Biochemist: The target is a DUF971 domain-containing protein from an Ignavibacteria bacterium.

Target sequence: MLPTSIKIVEKDYLKIEWKDNNVSLIKLSTLRHNCPCALCASEKENRGDKYFPIYSVEELTISNINIIGNYALGITWKDGHNTGIYEFGYLKKIDNSKST

Starting minibinder: SREIKIIKKKLKRAKQQIRRELGDDEAEELEEFVDALEEAAEIAEENPEAAQEYVDNLEKLAAQYSDAGYPAISRLLQLIFLFEQIVAAAT

The structures and binding outcomes here are all computer predictions, not measurements.

What happens with Ser74 to Asp, Leu77 to Ile and Gln78 to Lys, in the binder's fourth helix?

Structural biologist: Predicted affinity falls far below that of the starting design, our reference, and the variant has no reliable placement. In the reference, Ser74 hydrogen-bonds to target Glu87, Leu77 rests against target Tyr71, and Gln78 hydrogen-bonds to the backbone of target Ile85. Aspartate may repel Glu87, though the swaps cannot be judged separately.

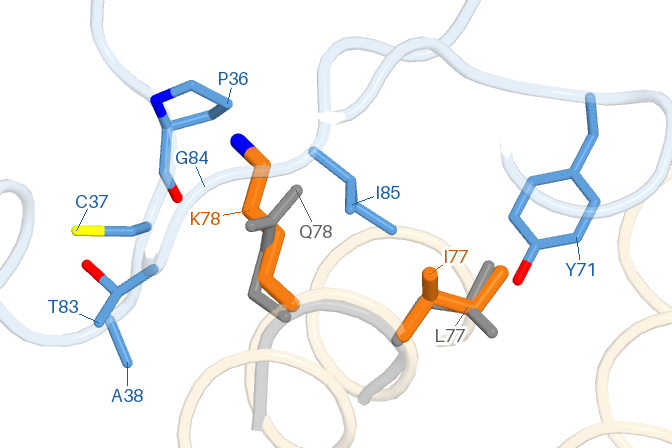
Gln78 to Lys and Leu77 to Ile, overlaid on the reference pose near target Tyr71 and Ile85, with old side chains gray, new ones orange and target residues blue. Only one of the repeated predictions is pictured each time, with dashes for its possible hydrogen bonds; the text goes by what most predictions agree on, which may be fewer bonds.

Biochemist: How about Ile7 to Leu in helix 1, with Gln78 to Asn?

Structural biologist: It scores below the reference. Position 7 makes no lasting target contact either way. The shorter Asn78 keeps the backbone bond and still meets target Pro36 and Cys37. Despite gains elsewhere, binder Leu82 loses target Leu39 and Thr83, which may explain the drop.

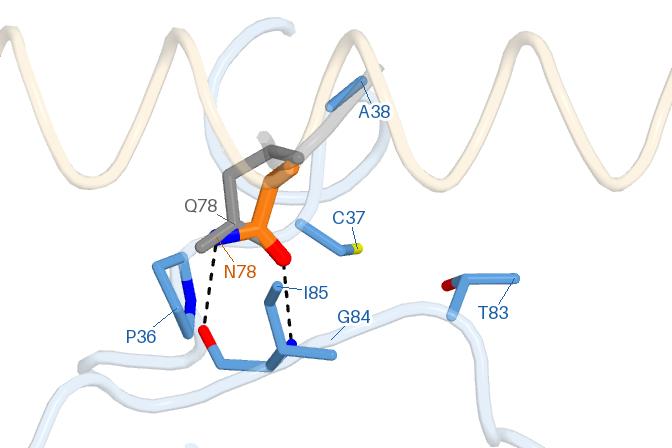
Gln78 to Asn beside target Pro36, Cys37 and Ile85.

Biochemist: Glu59 to Tyr in helix 3, with Phe81 to His in helix 4?

Structural biologist: This is expected to be a much weaker binder, with no dependable pose. Glu59 ordinarily hydrogen-bonds to target Tyr71, while Phe81 covers target Ile68, Thr83, Gly84 and Ile85. A smaller, more polar ring probably suits those isoleucines poorly.

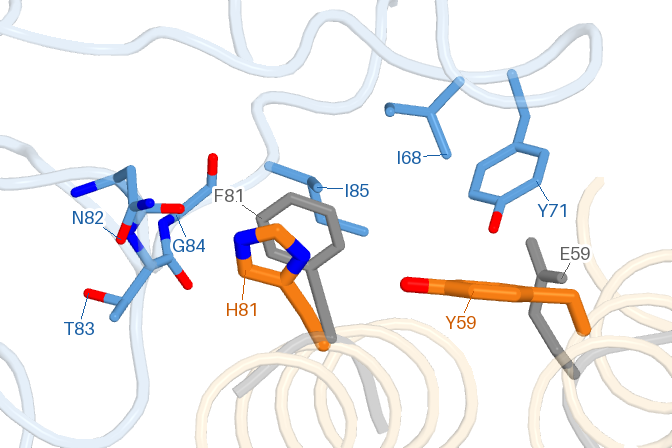
Phe81 to His and Glu59 to Tyr, overlaid near target Ile68, Tyr71 and Ile85.

Biochemist: Within helix 4, what about Leu77 to Lys, Leu79 to Ile, Leu82 to Tyr and Gln85 to His?

Structural biologist: The variant comes out far behind, and its docking is uncertain. In the reference, Leu79 grazes target Ala38, Leu82 sits against target Leu39, and Gln85 meets target Asn82 and Thr83. Charge at 77 or bulk at 82 could disrupt this face.

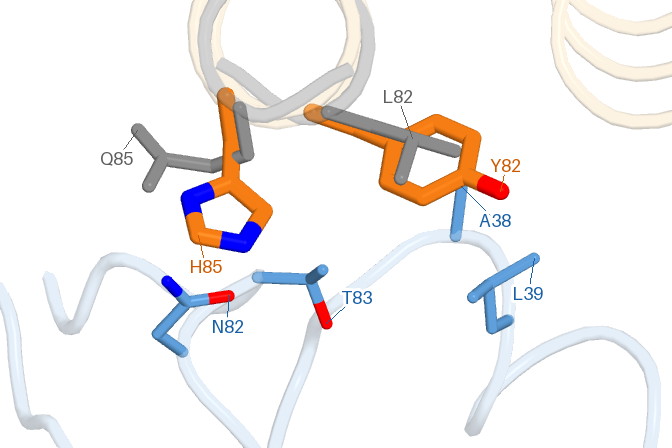
Leu82 to Tyr and Gln85 to His, overlaid near target Leu39, Asn82 and Thr83.

Biochemist: And Ser66 to Val, in the loop before helix 4, with Ser74 to His, Gln78 to Phe and Gln85 to Tyr?

Structural biologist: Predicted affinity falls steeply, leaving no trustworthy pose. Ser66 normally lies against target Tyr71. All these swaps add bulk, and phenylalanine cannot supply Gln78's side-chain hydrogen bond, so either problem could contribute.

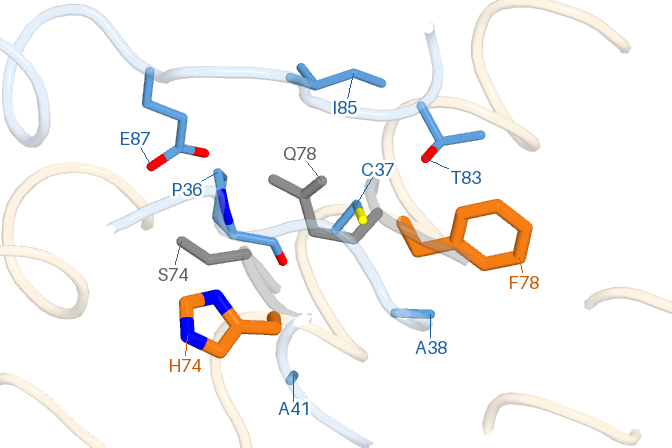
Gln78 to Phe and Ser74 to His near target Pro36, Ile85 and Glu87.

Biochemist: What do Gln78 to Glu and Leu82 to Val do?

Structural biologist: Together they score far below the reference, without a clear binding mode. Glutamate has glutamine's shape but lacks its hydrogen-bond donor, and valine may be too short to reach target Leu39.

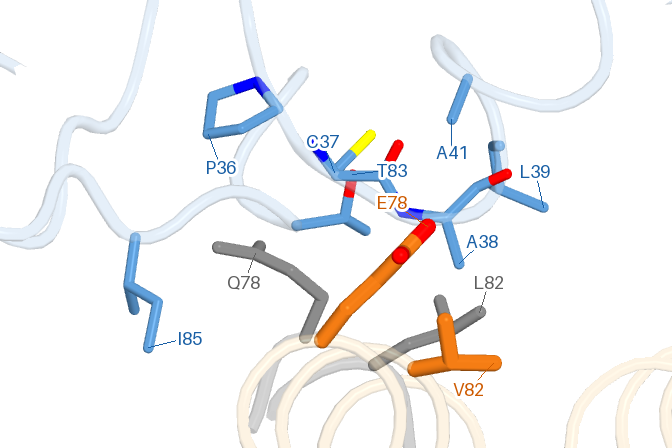
Gln78 to Glu and Leu82 to Val, overlaid near target Cys37, Leu39 and Ile85.

Biochemist: Ala63 to Val in helix 3, plus Leu77 to Tyr and Phe81 to Leu?

Structural biologist: That comes out far behind and cannot be placed reliably. Ala63 and Leu77 both touch target Tyr71 in the reference, so enlarging them may crowd it, while leucine offers less surface than Phe81.

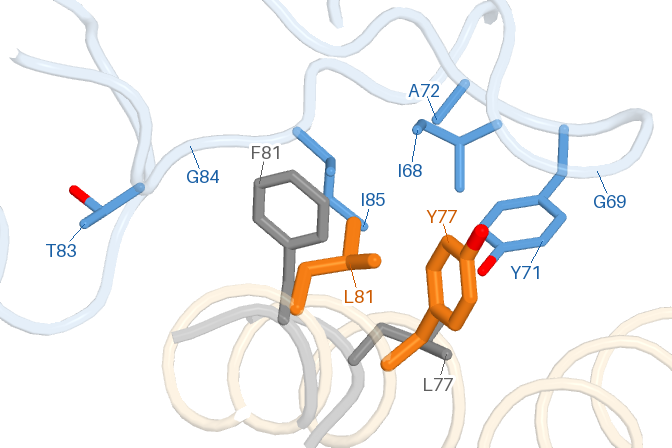
Phe81 to Leu and Leu77 to Tyr, overlaid near target Ile68, Tyr71 and Ile85.

Biochemist: What about Lys10 to Ala in helix 1, with Glu59 to Gly, Phe81 to Ile and Gln85 to Glu?

Structural biologist: A much weaker binder is expected, its pose unresolved. Alanine cannot reproduce Lys10's hydrogen bond to target Ser42, glycine may loosen helix 3, and the ring at 81 is gone again.

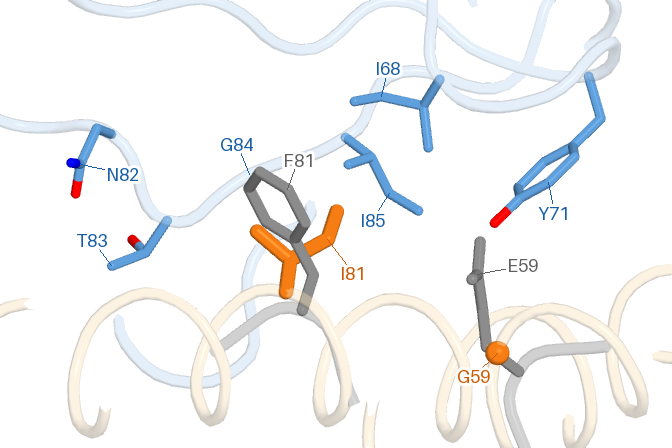
Phe81 to Ile and Glu59 to Gly, overlaid near target Ile68, Tyr71 and Ile85.

Biochemist: Arg13 to Lys in helix 1, with Leu82 to Met?

Structural biologist: Predicted affinity falls. Lysine keeps the charge but loses Arg13's salt bridge to target Glu45. Met82 retains target Leu39 but not Thr83, and binder Gln85 loses its packing. Even conservative swaps seem able to disturb the fit.

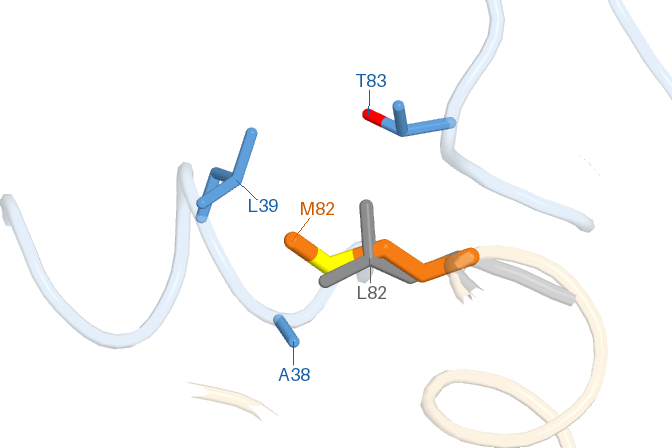
Leu82 to Met beside target Ala38, Leu39 and Thr83.

Biochemist: And Leu77 to Arg with Phe81 to Leu?

Structural biologist: It scores far below the reference, with no credible placement. Arginine puts charge where leucine meets target Tyr71. Each variant lacking Phe81 fares badly, suggesting that the ring matters, although none changes it alone.

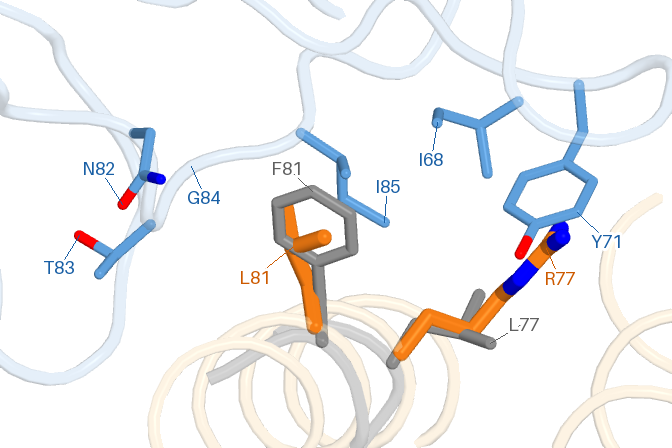
Phe81 to Leu and Leu77 to Arg, overlaid near target Ile68, Tyr71 and Ile85.

Biochemist: How about Lys10 to Gln, Ala41 to Val in the binder's second helix, and Gln78 to Asn?

Structural biologist: This comes out ahead in the prediction and becomes the reference. Position 10 trades target Ala38 and Ser42 for a hydrogen bond to Glu45, while binder position 41 stays out of steady contact. Asn78 preserves the backbone bond. Binder Ile6, Leu77 and Leu79 gain packing against target Ser42, Glu87 and Ala38, respectively. Since Asn78 also appears in a losing variant, its effect may depend on context.

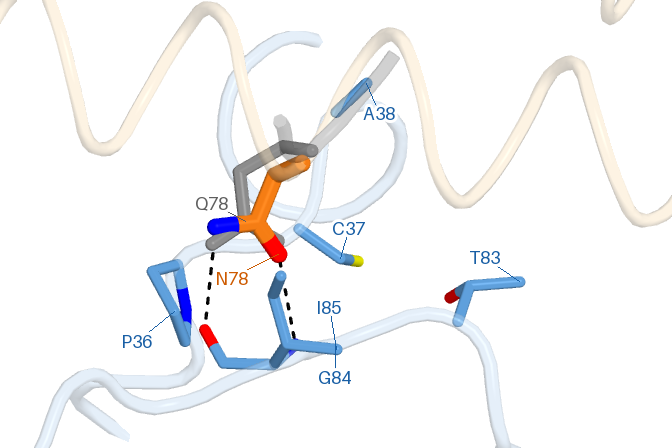
Gln78 to Asn beside target Pro36, Cys37 and Ile85.

Biochemist: Asp67 to Gly in the loop, with Ser74 to Leu?

Structural biologist: Predicted affinity rises, and both swaps join the reference. Asp67 has no steady partner, whereas Gly67 hydrogen-bonds through its backbone to target Glu87. Ser74 by now only brushes target Pro36 and Glu87; leucine nestles against both, plus Tyr90. Removing a negative charge near Glu87 and covering nonpolar surface could each help.

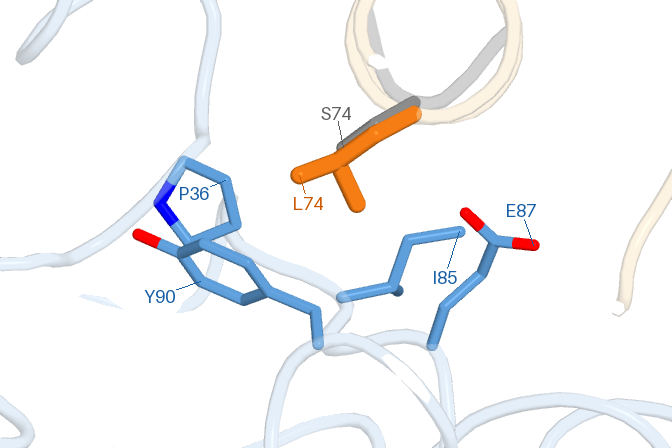
Ser74 to Leu beside target Pro36, Glu87 and Tyr90.

Biochemist: What about Glu59 to Asp, Tyr70 to Gly in the loop, and Leu74 to Phe?

Structural biologist: The variant scores far below the new reference. Phe74 keeps leucine's partners, but the shorter Asp59 loses the bond to target Tyr71, which also parts from binder Ala63. Position 70 has no stable target contact either way, yet binder Ser66 and Gly67 lose their bonds to target Glu87, perhaps because glycine slackens the loop.

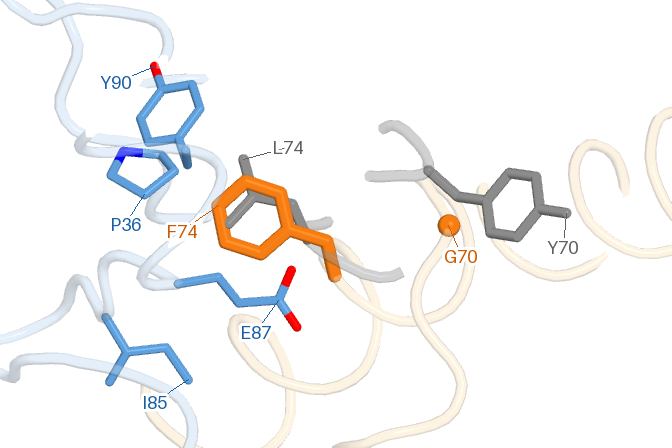
Leu74 to Phe and Tyr70 to Gly, with target Pro36, Glu87 and Tyr90.

Biochemist: Gln10 to Met, Ser66 to Met and Gln85 to Thr?

Structural biologist: Predicted affinity falls sharply. Met10 lies along target Ala41, Ser42 and Glu45, and Met66 against target Tyr71 and Glu87, but neither keeps its predecessor's hydrogen bond. Thr85 loses glutamine's bond to the backbone of target Asn82 and hardly reaches Thr83. The added packing apparently cannot compensate.

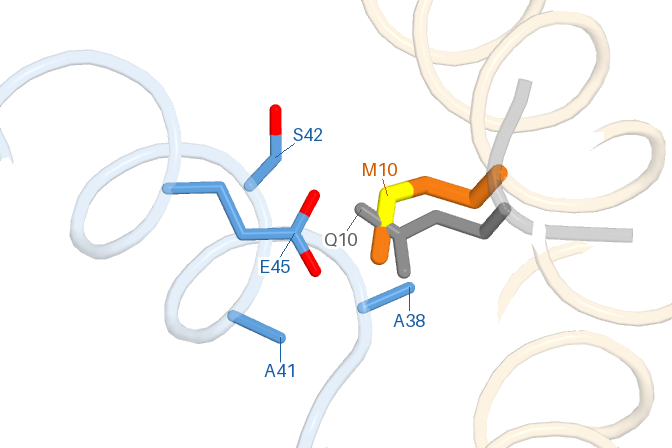
Gln10 to Met beside target Ala41, Ser42 and Glu45.

Biochemist: And Lys9 to Arg in helix 1, with Ala68 to Ser in the loop?

Structural biologist: It scores about level, so the reference stands. Position 9 gives up a glancing contact with target Asn46, and Ser68 gains one with target Glu87. Binder Ser66 loses its bond to Glu87, suggesting that bond is dispensable.

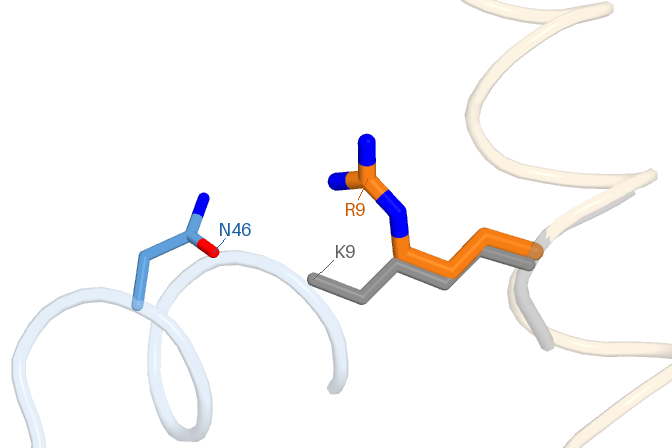
Lys9 to Arg, with target Asn46.

Biochemist: What of Arg13 to Ile and Ser66 to Ala, with Ile73 to Val and Leu79 to Asn in helix 4?

Structural biologist: This is expected to be a stronger binder and becomes the reference. The contacts do not explain why. Ile13 gives up the salt bridge to target Glu45, and Ala66 keeps target Tyr71 but loses the Glu87 bond. Position 73 still skims target Glu87, while Asn79 only grazes target Ala38, where leucine packs.

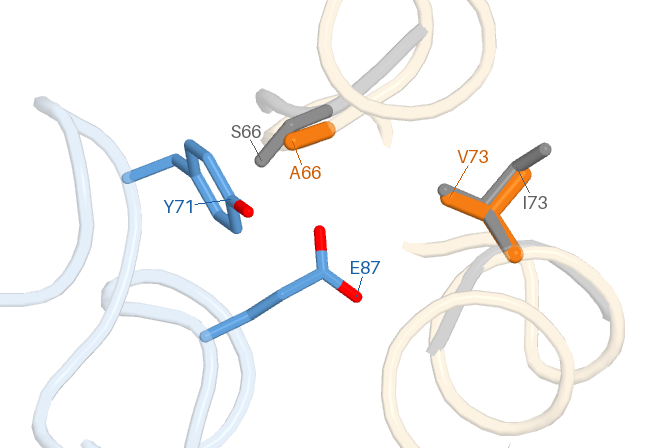
Ser66 to Ala and Ile73 to Val near target Tyr71 and Glu87.

Biochemist: Glu59 to Lys, Ala66 to Ser and Leu74 to Ile?

Structural biologist: That comes out behind. Positions 59 and 66 meet target Tyr71 much as before, but Ile74 loses target Pro36 while keeping Glu87 and Tyr90. Branching nearer the backbone may fit this spot less well.

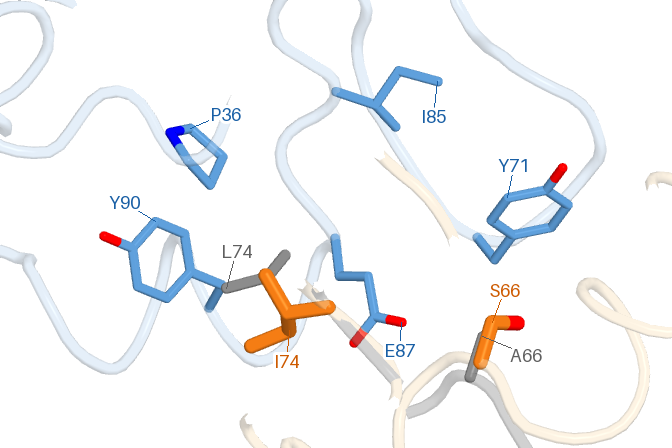
Leu74 to Ile and Ala66 to Ser near target Pro36, Tyr71 and Tyr90.

Biochemist: How about Ile6 to Tyr in helix 1, with Gly67 to Leu, Val73 to Leu and Leu82 to Gln?

Structural biologist: A far weaker binder is predicted, with no settled pose. In the reference, Ile6 lies against target Ala38, Leu39 and Ser42, and Leu82 shares Leu39. Tyrosine may crowd that patch, glutamine makes it more polar, and replacing Gly67 could distort the loop.

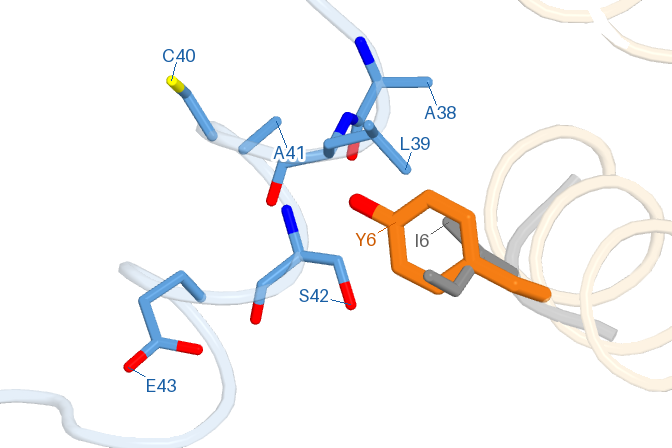
Ile6 to Tyr, overlaid near target Ala38, Leu39 and Ser42.

Biochemist: And Arg75 to Phe with Asn79 to Glu, both in helix 4?

Structural biologist: Predicted affinity falls a long way, and the placement is uncertain. Phenylalanine cannot keep Arg75's salt bridge to target Glu45, and Glu79 adds a possibly unwelcome charge near target Ala38.

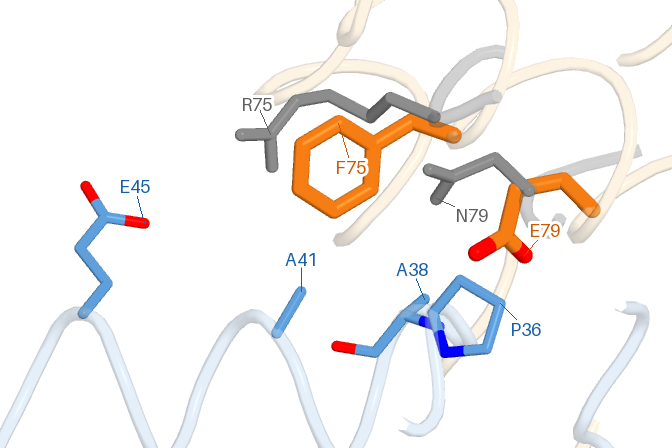
Arg75 to Phe and Asn79 to Glu near target Ala38 and Glu45.

Biochemist: Which design is best overall?

Structural biologist: The current reference, which scores far above the start. It carries Lys10 to Gln, Arg13 to Ile, Ala41 to Val, Ser66 to Ala, Asp67 to Gly, Ile73 to Val, Ser74 to Leu, Gln78 to Asn and Leu79 to Asn.

Its sequence: SREIKIIKKQLKIAKQQIRRELGDDEAEELEEFVDALEEAVEIAEENPEAAQEYVDNLEKLAAQYAGAGYPAVLRLLNNIFLFEQIVAAAT

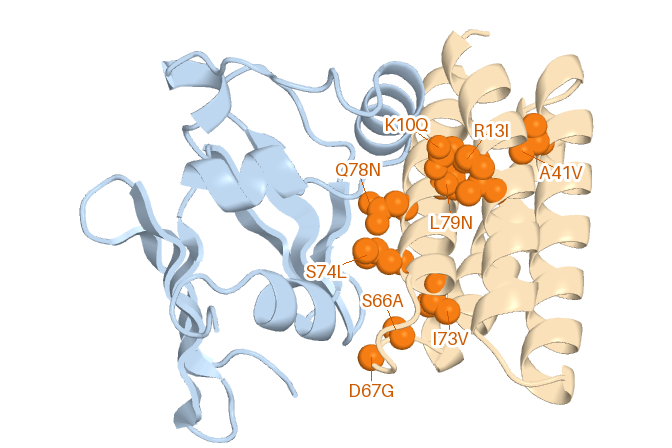
The final complex, with the target pale blue, the binder pale orange and side chains that differ from the start as orange spheres.

Biochemist: So what does this target want from a binder?

Structural biologist: The predictions favor hydrophobic side chains along helix 4: Leu74 against target Pro36 and Tyr90, Leu77 against target Tyr71, aromatic Phe81 over target Ile68 and Ile85, and Leu82 against target Leu39. Neutral amides at 78 and 85 bond to the target backbone at Ile85 and Asn82, while Arg75 pairs with target Glu45.

Around that helix, small Ala63 and Ala66 accommodate target Tyr71, and Gly67 offers its backbone to target Glu87. From helix 1, Ile6 covers target Ala38, Leu39 and Ser42, and Gln10 hydrogen-bonds to target Glu45.

Because the swaps come in groups, these preferences are inferences. Still, the predictions favor avoiding charge at binder positions 77 and 78, bulky replacements around target Tyr71, and the loss of Phe81, Leu82 or either backbone-binding amide.